An arginine projecting from a helix of the bacterial mRNA interferase RelE was the most distinctive residue of the target site, meeting both an aspartate and a tyrosine of the starting 87-residue minibinder. All structures and outcomes described here were predicted by computation, and none was measured experimentally.

Target sequence: MHGLAFLPEALAEWNALDKGVRSQFRKALEKRLKSPVVESARLRGDLRECFKIKLQSSGHRLVYTIENDQLVVIVVAIGKRDNLAVYKASTKRLS

Starting binder: SMEELLEKIIERLKELLEKNNYEVLSVSLEPIYYELEGKEYLDIVFKVRSKKKGGKRPIYIIIGIDGKNREEVKERLREYLKEILAQ

Predicted starting complex, target first:
């Protein structure tokens, strides 16, 4: 099972989440940590090494990448659905 | 006690992280209660920096333990300690 890590900006976003939304992401991440490469969730272009988790009920999105030998999942950005803001932030944080 | 368990877990996790080329910069504990599920969460947060990537910004590794109450969290901490000592 992969370890879970956060970029500093992503941890700030995580800590700012409503507790219910954070709980939903925690459950989703627990599942992804067992098998983090999910091709249907892979992003495109500059973010092709990243994957997304979407929470339909709240409209939140989480972007993660897999670091080193695929033993660490690193959360890059978290945000509400908002005109690609979470993906733009992800590109900036990984540059 | 729970404090003794946490000290042992933190010490062992530092060893494993350093063995895997991370420098441990700090450790913090964040107890959390989620009203919706009635659970207690304990997050052990390691601020680390990769030794292999000079000049890189730190990342935060989080190990979360949860339970219905303090006693169940304590029992899960014992189980977790056994797992990481076996590594």
């Amino acid at each position: 099972m992969h370890g879970l890590a956060f970029l500093p900006e992503a941890l700030a976003e995580w800590n700012a989440l409503d507790k219910g939304v954070r709980s939903q992401f925690r459950k989703a991440l627990e599942k992804r940590l067992k098998s983090p490469v999910v091709e249907s969730a892979r992003l495109r272009g500059d973010l092709r090494e990243c994957f997304k988790i979407k929470l339909q009920s709240s409209g939140h999105r989480l972007v993660y990448t897999i670091e080193n030998d695929q033993l660490v999942v690193i959360v890059v950005a978290i945000g509400k659905r908002d005109n690609l803001a979470v993906y733009k932030a992800s590109t900036k944080r990984l540059s | 006690s729970m404090e003794e368990l946490l000290e042992k877990i933190i010490e062992r996790l530092k060893e494993l992280l350093e063995k895997n080329n991370y420098e441990v910069l700090s450790v913090s504990l964040e107890p959390i209660y989620y009203e919706l599920e009635g659970k207690e969460y304990l997050d052990i947060v390691f601020k680390v920096r990769s030794k292999k990537k000079g000049g890189k910004r730190p990342i935060y590794i989080i190990i979360g333990i949860d339970g219905k109450n303090r006693e169940e969290v304590k029992e899960r901490l014992r189980e977790y300690l056994k797992e990481i000592l076996a590594q």

Beside that arginine, target Arg26, the binder's third strand formed backbone hydrogen bonds with target Leu4 and Phe6. Each trial made three swaps in the binder and was compared with the parent sequence, the best design up to that point. Target residues are marked as such; all others belong to the binder.

## Trial 1

Arg57Leu + Ile59Val + Ile61Val replaced a loop arginine salt-bridged to target Glu9 and shortened two third-strand isoleucines, Ile59 resting on target Ala5 and Ile61 grazing target Leu4 and Ala5. The variant was far inferior by the score. Both valines kept the earlier contacts and Lys52 gained a bridge to target Asp69, but Leu57 had no steady partner. Losing the charge at 57 was a plausible cause.

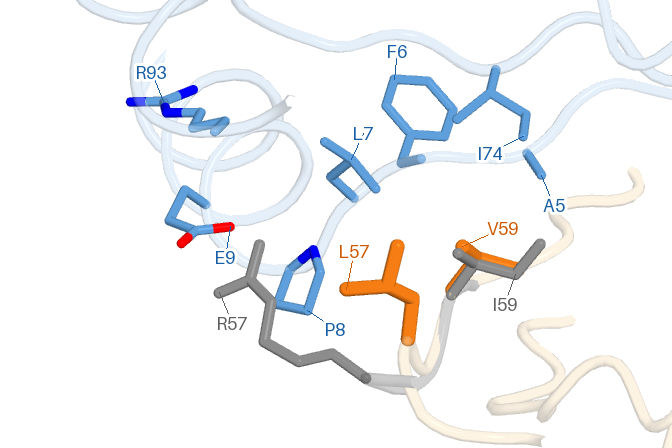
Ile59Val and Arg57Leu near target Ala5, Glu9 and Arg93, with old side chains gray, new ones orange and target residues blue. Here and below, any dashes link polar atoms that lie close in one sampled model; a bond that most other predictions lack is treated as absent in the text.

## Trial 2

Asp43Ser + Arg57Lys + Ile61Glu altered the second-strand partner of target Arg26, the loop partner of target Glu9 and the light contact with target Leu4 and Ala5. By the score, the result was far inferior. The binder could not be placed reliably. Removing one carboxylate and introducing another beside nonpolar target residues may both have been costly.

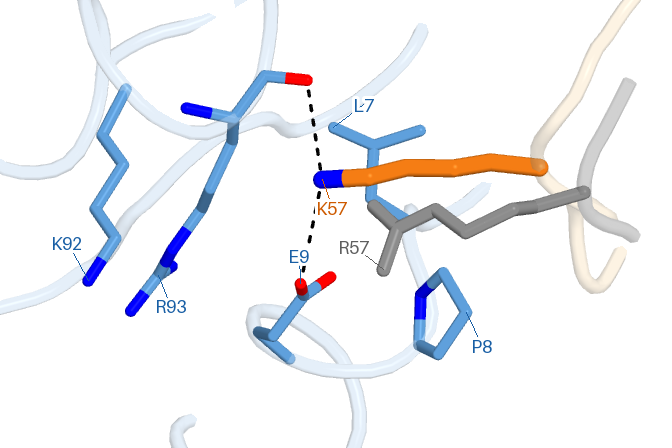
Arg57Lys with target Pro8, Glu9 and Arg93.

## Trial 3

In Ile32Asp + Asp43Glu + Pro58Leu, the acid paired with target Arg26 was lengthened, and residues brushing target Arg22 (first-strand Ile32) and target Pro8 (loop Pro58) were replaced. This design proved inferior by the score. Glu43 kept the salt bridge, but Arg57 lost its bridge to target Glu9, and Leu36 took over from Tyr34 against target Lys19. These indirect losses may have outweighed gains such as a hydrogen bond from Ser50 to target Glu67.

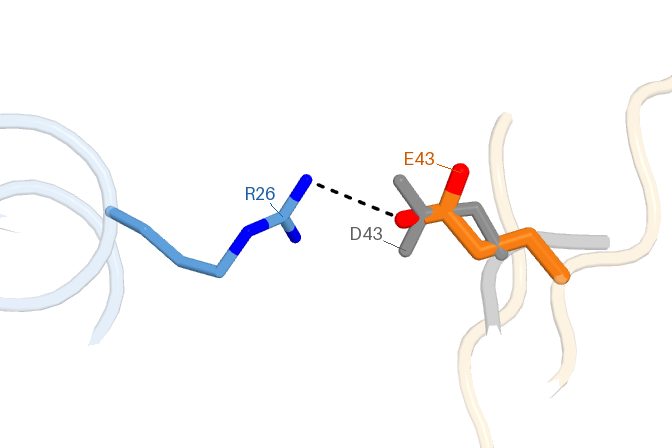
Asp43Glu with target Arg26.

## Trial 4

Glu37Trp + Arg57Lys + Ile61Met removed a loop glutamate bonded to target Ser23 and Lys27, and changed the residues facing target Glu9 and Ala5. The score placed it as inferior to the parent sequence. Lys57 retained the bridge and Met61 settled against target Ala5 and Val72, whereas Trp37 only skimmed target Gly20. The glutamate's lost hydrogen bond and salt bridge seemed the likeliest cost.

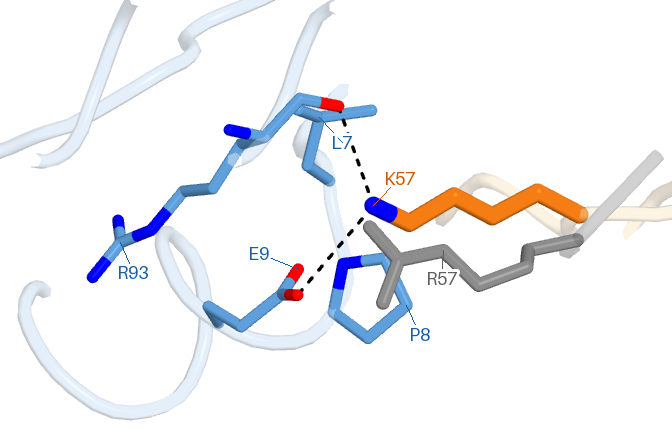
Arg57Lys beside target Leu7, Pro8, Glu9 and Arg93.

## Trial 5

Tyr34Phe + Tyr41Val + Arg57Glu changed strand tyrosines lying against target Lys19 and Arg26, respectively, and reversed the charge facing target Glu9. It was inferior by the score, and by a wide margin. Phe34 and Glu57 held no steady contacts, Val41 scarcely reached target Arg26, and Glu37 lost its hydrogen bond to target Ser23. Charge repulsion and reduced packing probably acted together.

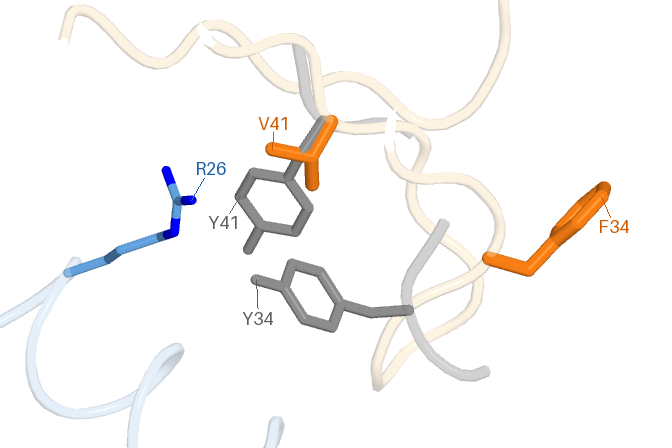
Tyr34Phe and Tyr41Val near target Arg26, with the old binder overlaid on the new pose.

## Trial 6

Leu36Arg + Asp43Gln + Tyr60Arg replaced a loop leucine with no steady partner, the acid bridging to target Arg26, and a third-strand tyrosine covering target Pro8 and Leu11. The combination was far inferior by the score, and no dependable arrangement of the complex emerged. Glutamine cannot form the salt bridge, and arginine probably suited the nonpolar patch under position 60 poorly.

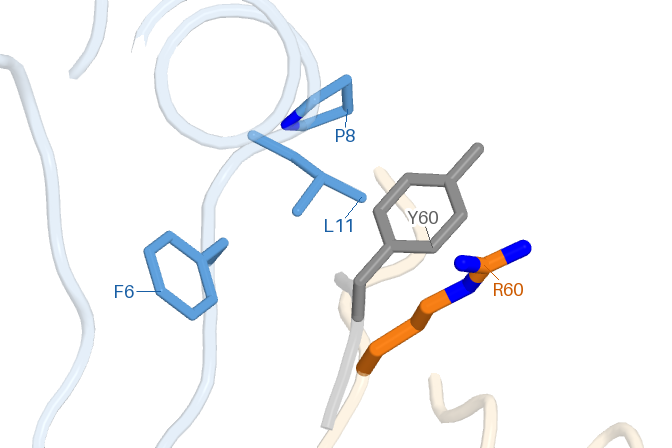
Tyr60Arg with target Phe6, Pro8 and Leu11.

## Trial 7

Tyr34Glu + Pro58Glu + Tyr60Ile put acids at positions adjoining target Lys19 and Pro8, and exchanged the ring over target Pro8 and Leu11 for a branched chain. The outcome was inferior by the score. Ile60 preserved that packing and the backbone bond to target Phe6, but Glu34 made only glancing contacts and Arg57 lost its bridge to target Glu9. The neighbouring Glu58 may have competed for that arginine.

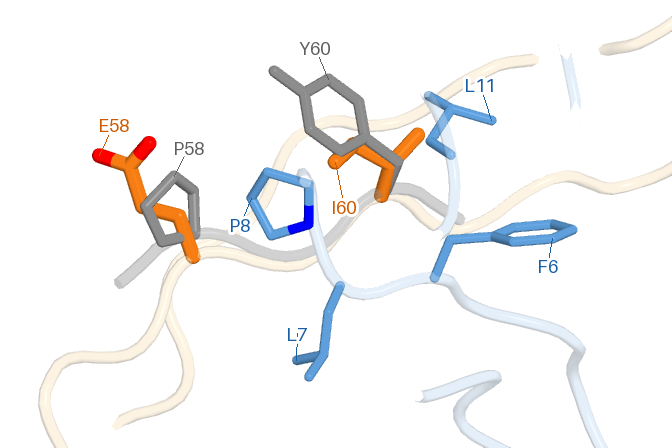
Tyr60Ile and Pro58Glu with target Phe6, Pro8 and Leu11.

## Trial 8

Glu37Asp + Lys53Asn + Tyr60Met shortened the loop residues bridging to target Lys27 and Glu67, respectively, and replaced the ring on target Pro8 and Leu11. Relative to the parent sequence, it was inferior by the score. Both bridges disappeared, and Met60 kept its backbone bond but packed only against target Leu11. Aspartate apparently lacked the reach needed at 37, although any of these losses could have contributed.

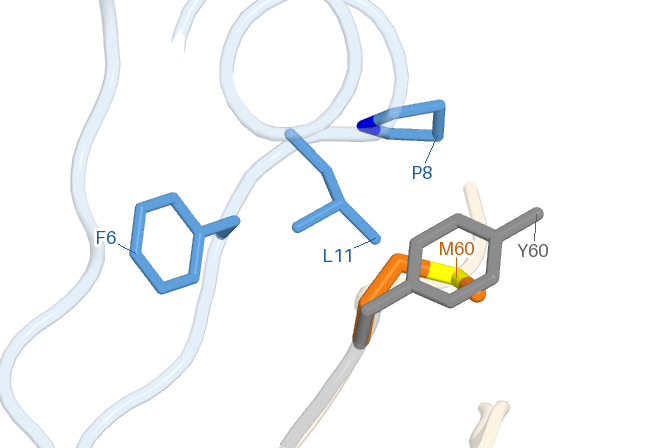
Tyr60Met with target Phe6, Pro8 and Leu11.

## Trial 9

Leu36Phe + Glu37Pro + Arg57Lys enlarged an unengaged loop residue, removed the acid bonded to target Ser23 and Lys27, and kept a positive charge opposite target Glu9. By the score, this variant was inferior. Phe36 lay against target Ser23, Lys57 held the bridge and Lys52 paired with target Asp69, but Pro37 had no lasting contact. The gains presumably did not make up for the missing glutamate.

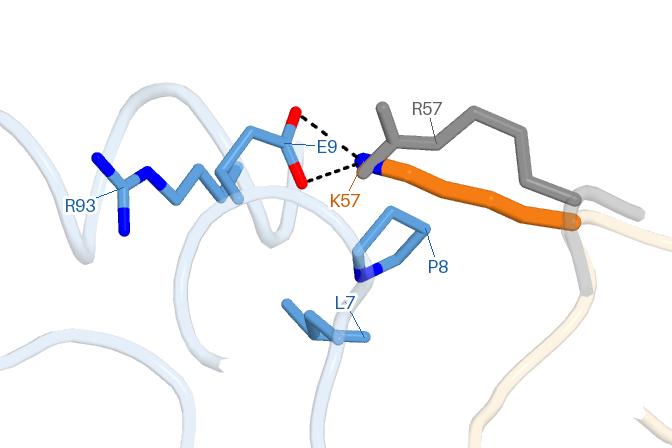
Arg57Lys near target Pro8 and Glu9.

## Trial 10

Tyr34Gly + Asp43Leu + Ile59Phe changed one residue on each strand, previously in contact with target Lys19, Arg26 and Ala5, respectively. The design came out far inferior by the score. Its position on the target was too uncertain to assign contacts. A missing ring, a missing charge and crowding at 59 were all possible causes.

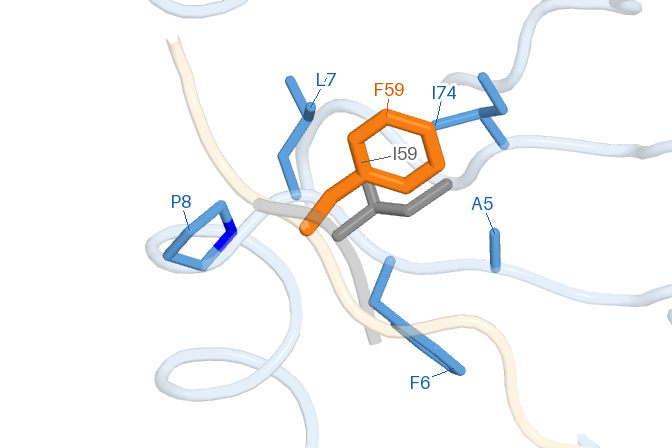
Ile59Phe with target Ala5, Leu7 and Ile74.

## Trial 11

Tyr34Phe + Tyr60Gln + Ile61Val removed the hydroxyl from the ring on target Lys19, placed an amide over target Pro8 and Leu11, and trimmed the residue grazing target Leu4 and Ala5. A far inferior design resulted, as judged by the score, with no trustworthy placement. Isoleucine and methionine at 60 had preserved strand pairing while arginine had also left the placement uncertain, suggesting a preference for nonpolar bulk there.

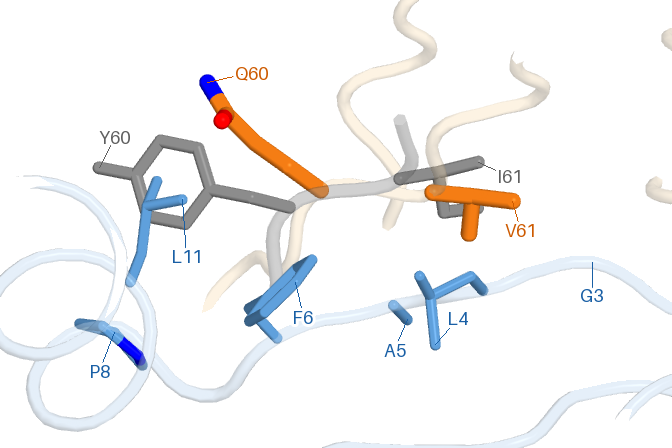
Tyr60Gln and Ile61Val with target Leu4, Ala5, Pro8 and Leu11.

## Trial 12

Val45Ile + Lys52Arg + Ile62Leu changed a second-strand and a loop residue without steady target contacts, along with third-strand Ile62, which paired with the backbone of target Leu4 and leaned on target Phe6. The variant was superior by the score and became the parent sequence. Leu62 kept both interactions, Arg52 brushed target Asp69, and Ile45 remained unengaged. The contacts did not explain the gain.

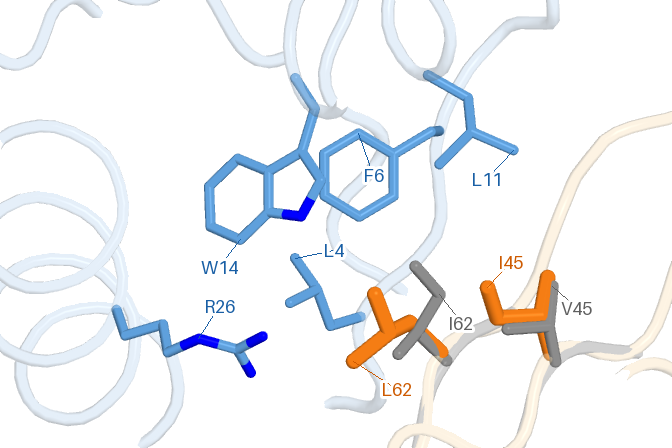
Ile62Leu and Val45Ile with target Leu4, Phe6 and Trp14.

## Trial 13

Tyr22Ser + Tyr34Ile + Asp43Trp replaced first-strand Tyr22, then packed against and hydrogen-bonded to target Gln70, together with the partners of target Lys19 and Arg26. Against the new parent sequence it was far inferior by the score. No reliable complex was predicted, as in each earlier trial that removed the charge at 43. This implicated the salt bridge, though two aromatic contacts were also altered.

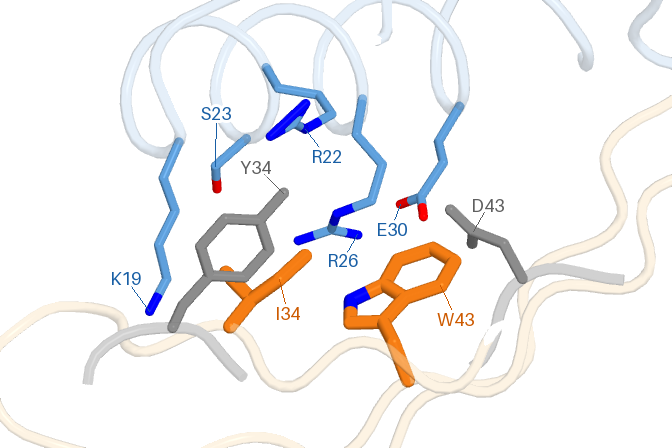
Tyr34Ile and Asp43Trp with target Lys19, Ser23 and Arg26.

## Trial 14

Arg49Lys + Arg52Lys + Leu62Ile changed a second-strand residue lacking a steady partner and reversed two adopted swaps, one near target Asp69 and one against target Phe6. It proved inferior by the score. Lys52 gained a bridge to target Asp69 and Ile62 kept the same partners, so the contacts offered no explanation. Arg52 or Leu62 may have been useful, but Arg49Lys confounded the comparison.

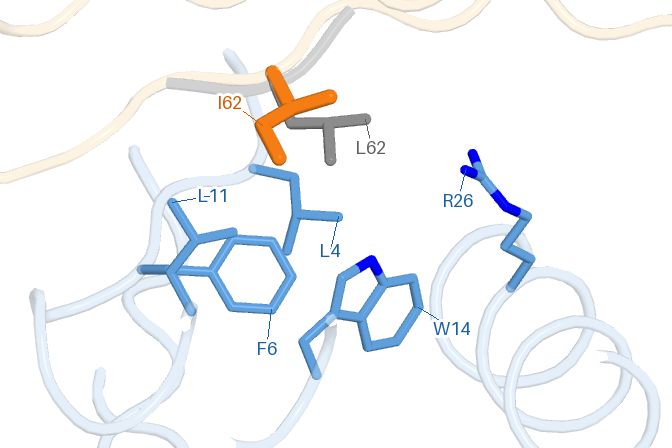
Leu62Ile with target Leu4, Phe6 and Trp14.

## Trial 15

Leu36Lys + Ile61Phe + Gly64Pro introduced a ring where isoleucine had only grazed target Leu4 and Ala5, and changed unengaged loop and third-strand positions. By the score this design was superior, and all three swaps were carried forward. Phe61 rested on target Ala5 and Val72, Pro64 lightly met target Arg26, and Lys36 stayed free, while Lys53 lost its bridge to target Glu67. Fuller nonpolar packing may have helped, but Met61 had reached the same residues in an inferior design, and no swap was isolated.

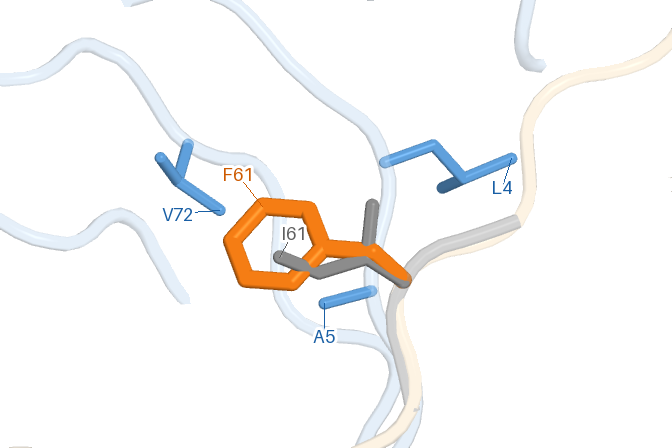
Ile61Phe with target Leu4, Ala5 and Val72.

## Trial 16

Glu37Asp + Tyr41Phe + Leu62Ile made conservative changes to the partner of target Ser23 and Lys27, the ring on target Arg26, and a leucine that now touched target Trp14 as well as Phe6. The result was far inferior by the score. Asp37 and Phe41 disengaged, and Ile62 no longer reached target Trp14. Tyr33 and Tyr34 also lost hydrogen bonds to target Lys19 and Arg26, suggesting that small changes had together loosened the modelled contact along the target helix.

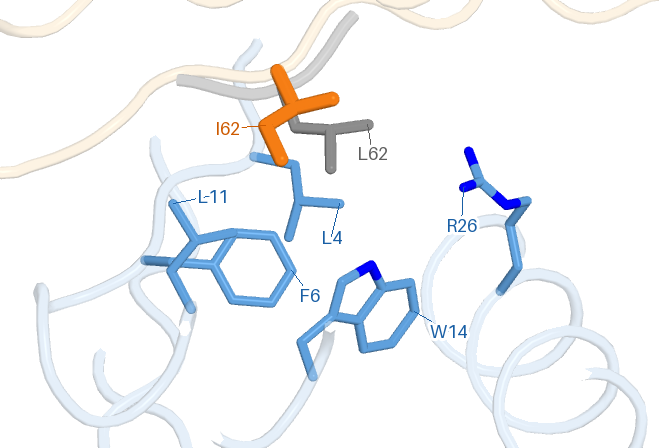
Leu62Ile beside target Phe6, Leu11 and Trp14.

## Trial 17

Tyr41Phe + Arg57Met + Pro58Leu altered the ring on target Arg26, the arginine bonded to target Glu9 and the backbone of target Arg93, and the proline near target Pro8. This combination was inferior by the score. The binder shifted, bringing Phe41 onto target Glu30 and its first helix onto target Leu71, while Tyr60 lost its backbone bond to target Phe6. Removing the polar anchor at 57 may have allowed the slide.

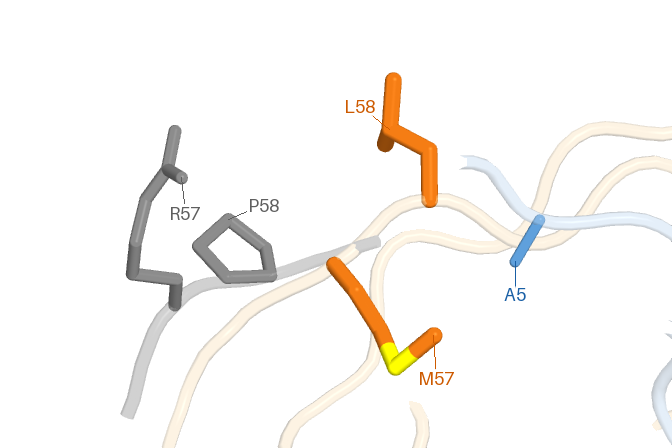
Arg57Met and Pro58Leu near target Ala5, with the old binder overlaid on the new pose.

## Trial 18

Leu16Ile + Leu17Val + Tyr34Phe changed two first-helix leucines adjoining target Met1 and a tyrosine that lay on target Lys19 and Ser23 and hydrogen-bonded to target Arg26. The variant was inferior to the parent sequence by the score. Both helix residues packed against target Met1, but Phe34 retained only target Lys19, and Glu37 lost its bridge to target Lys27. The absent hydroxyl was the most plausible cause.

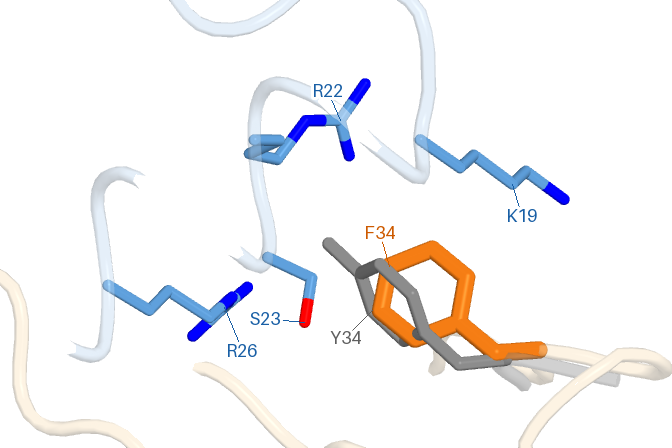
Tyr34Phe with target Lys19, Ser23 and Arg26.

## Final design

The best design came from trial 15 and carried Leu36Lys + Val45Ile + Lys52Arg + Ile61Phe + Ile62Leu + Gly64Pro. It was far superior to the start by the score, and its interface was predicted with confidence.

Final binder: SMEELLEKIIERLKELLEKNNYEVLSVSLEPIYYEKEGKEYLDIIFKVRSKRKGGKRPIYFLIPIDGKNREEVKERLREYLKEILAQ

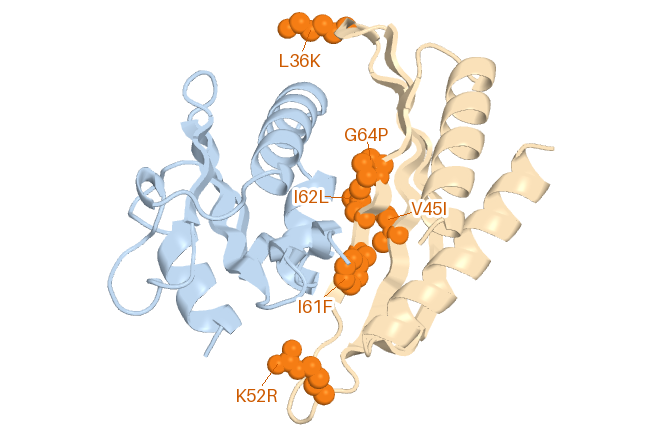
The whole final complex, with the target pale blue, the binder pale orange and side chains differing from the start as orange spheres.

## What the predictions favored

Because swaps always came in groups, preferences at single positions remained inferences. The predictions favored a binder strand paired with target Leu4 and Phe6 and lined with largely nonpolar side chains: Ile59 on target Ala5, Tyr60 on target Pro8 and Leu11, Phe61 on target Ala5 and Val72, and Leu62 on target Phe6 and Trp14.

Around that strand, they favored complementary charges with sufficient reach. Asp43, Tyr34 and Tyr41 surrounded target Arg26, Glu37 spanned target Ser23 and Lys27, and Arg57 and Arg52 bridged to target Glu9 and Glu67, respectively. The changes to avoid, on these predictions, were removing the charge at 43 or 57, shortening or replacing Glu37, stripping the hydroxyls from Tyr34 and Tyr41, and placing a strongly polar side chain at 60.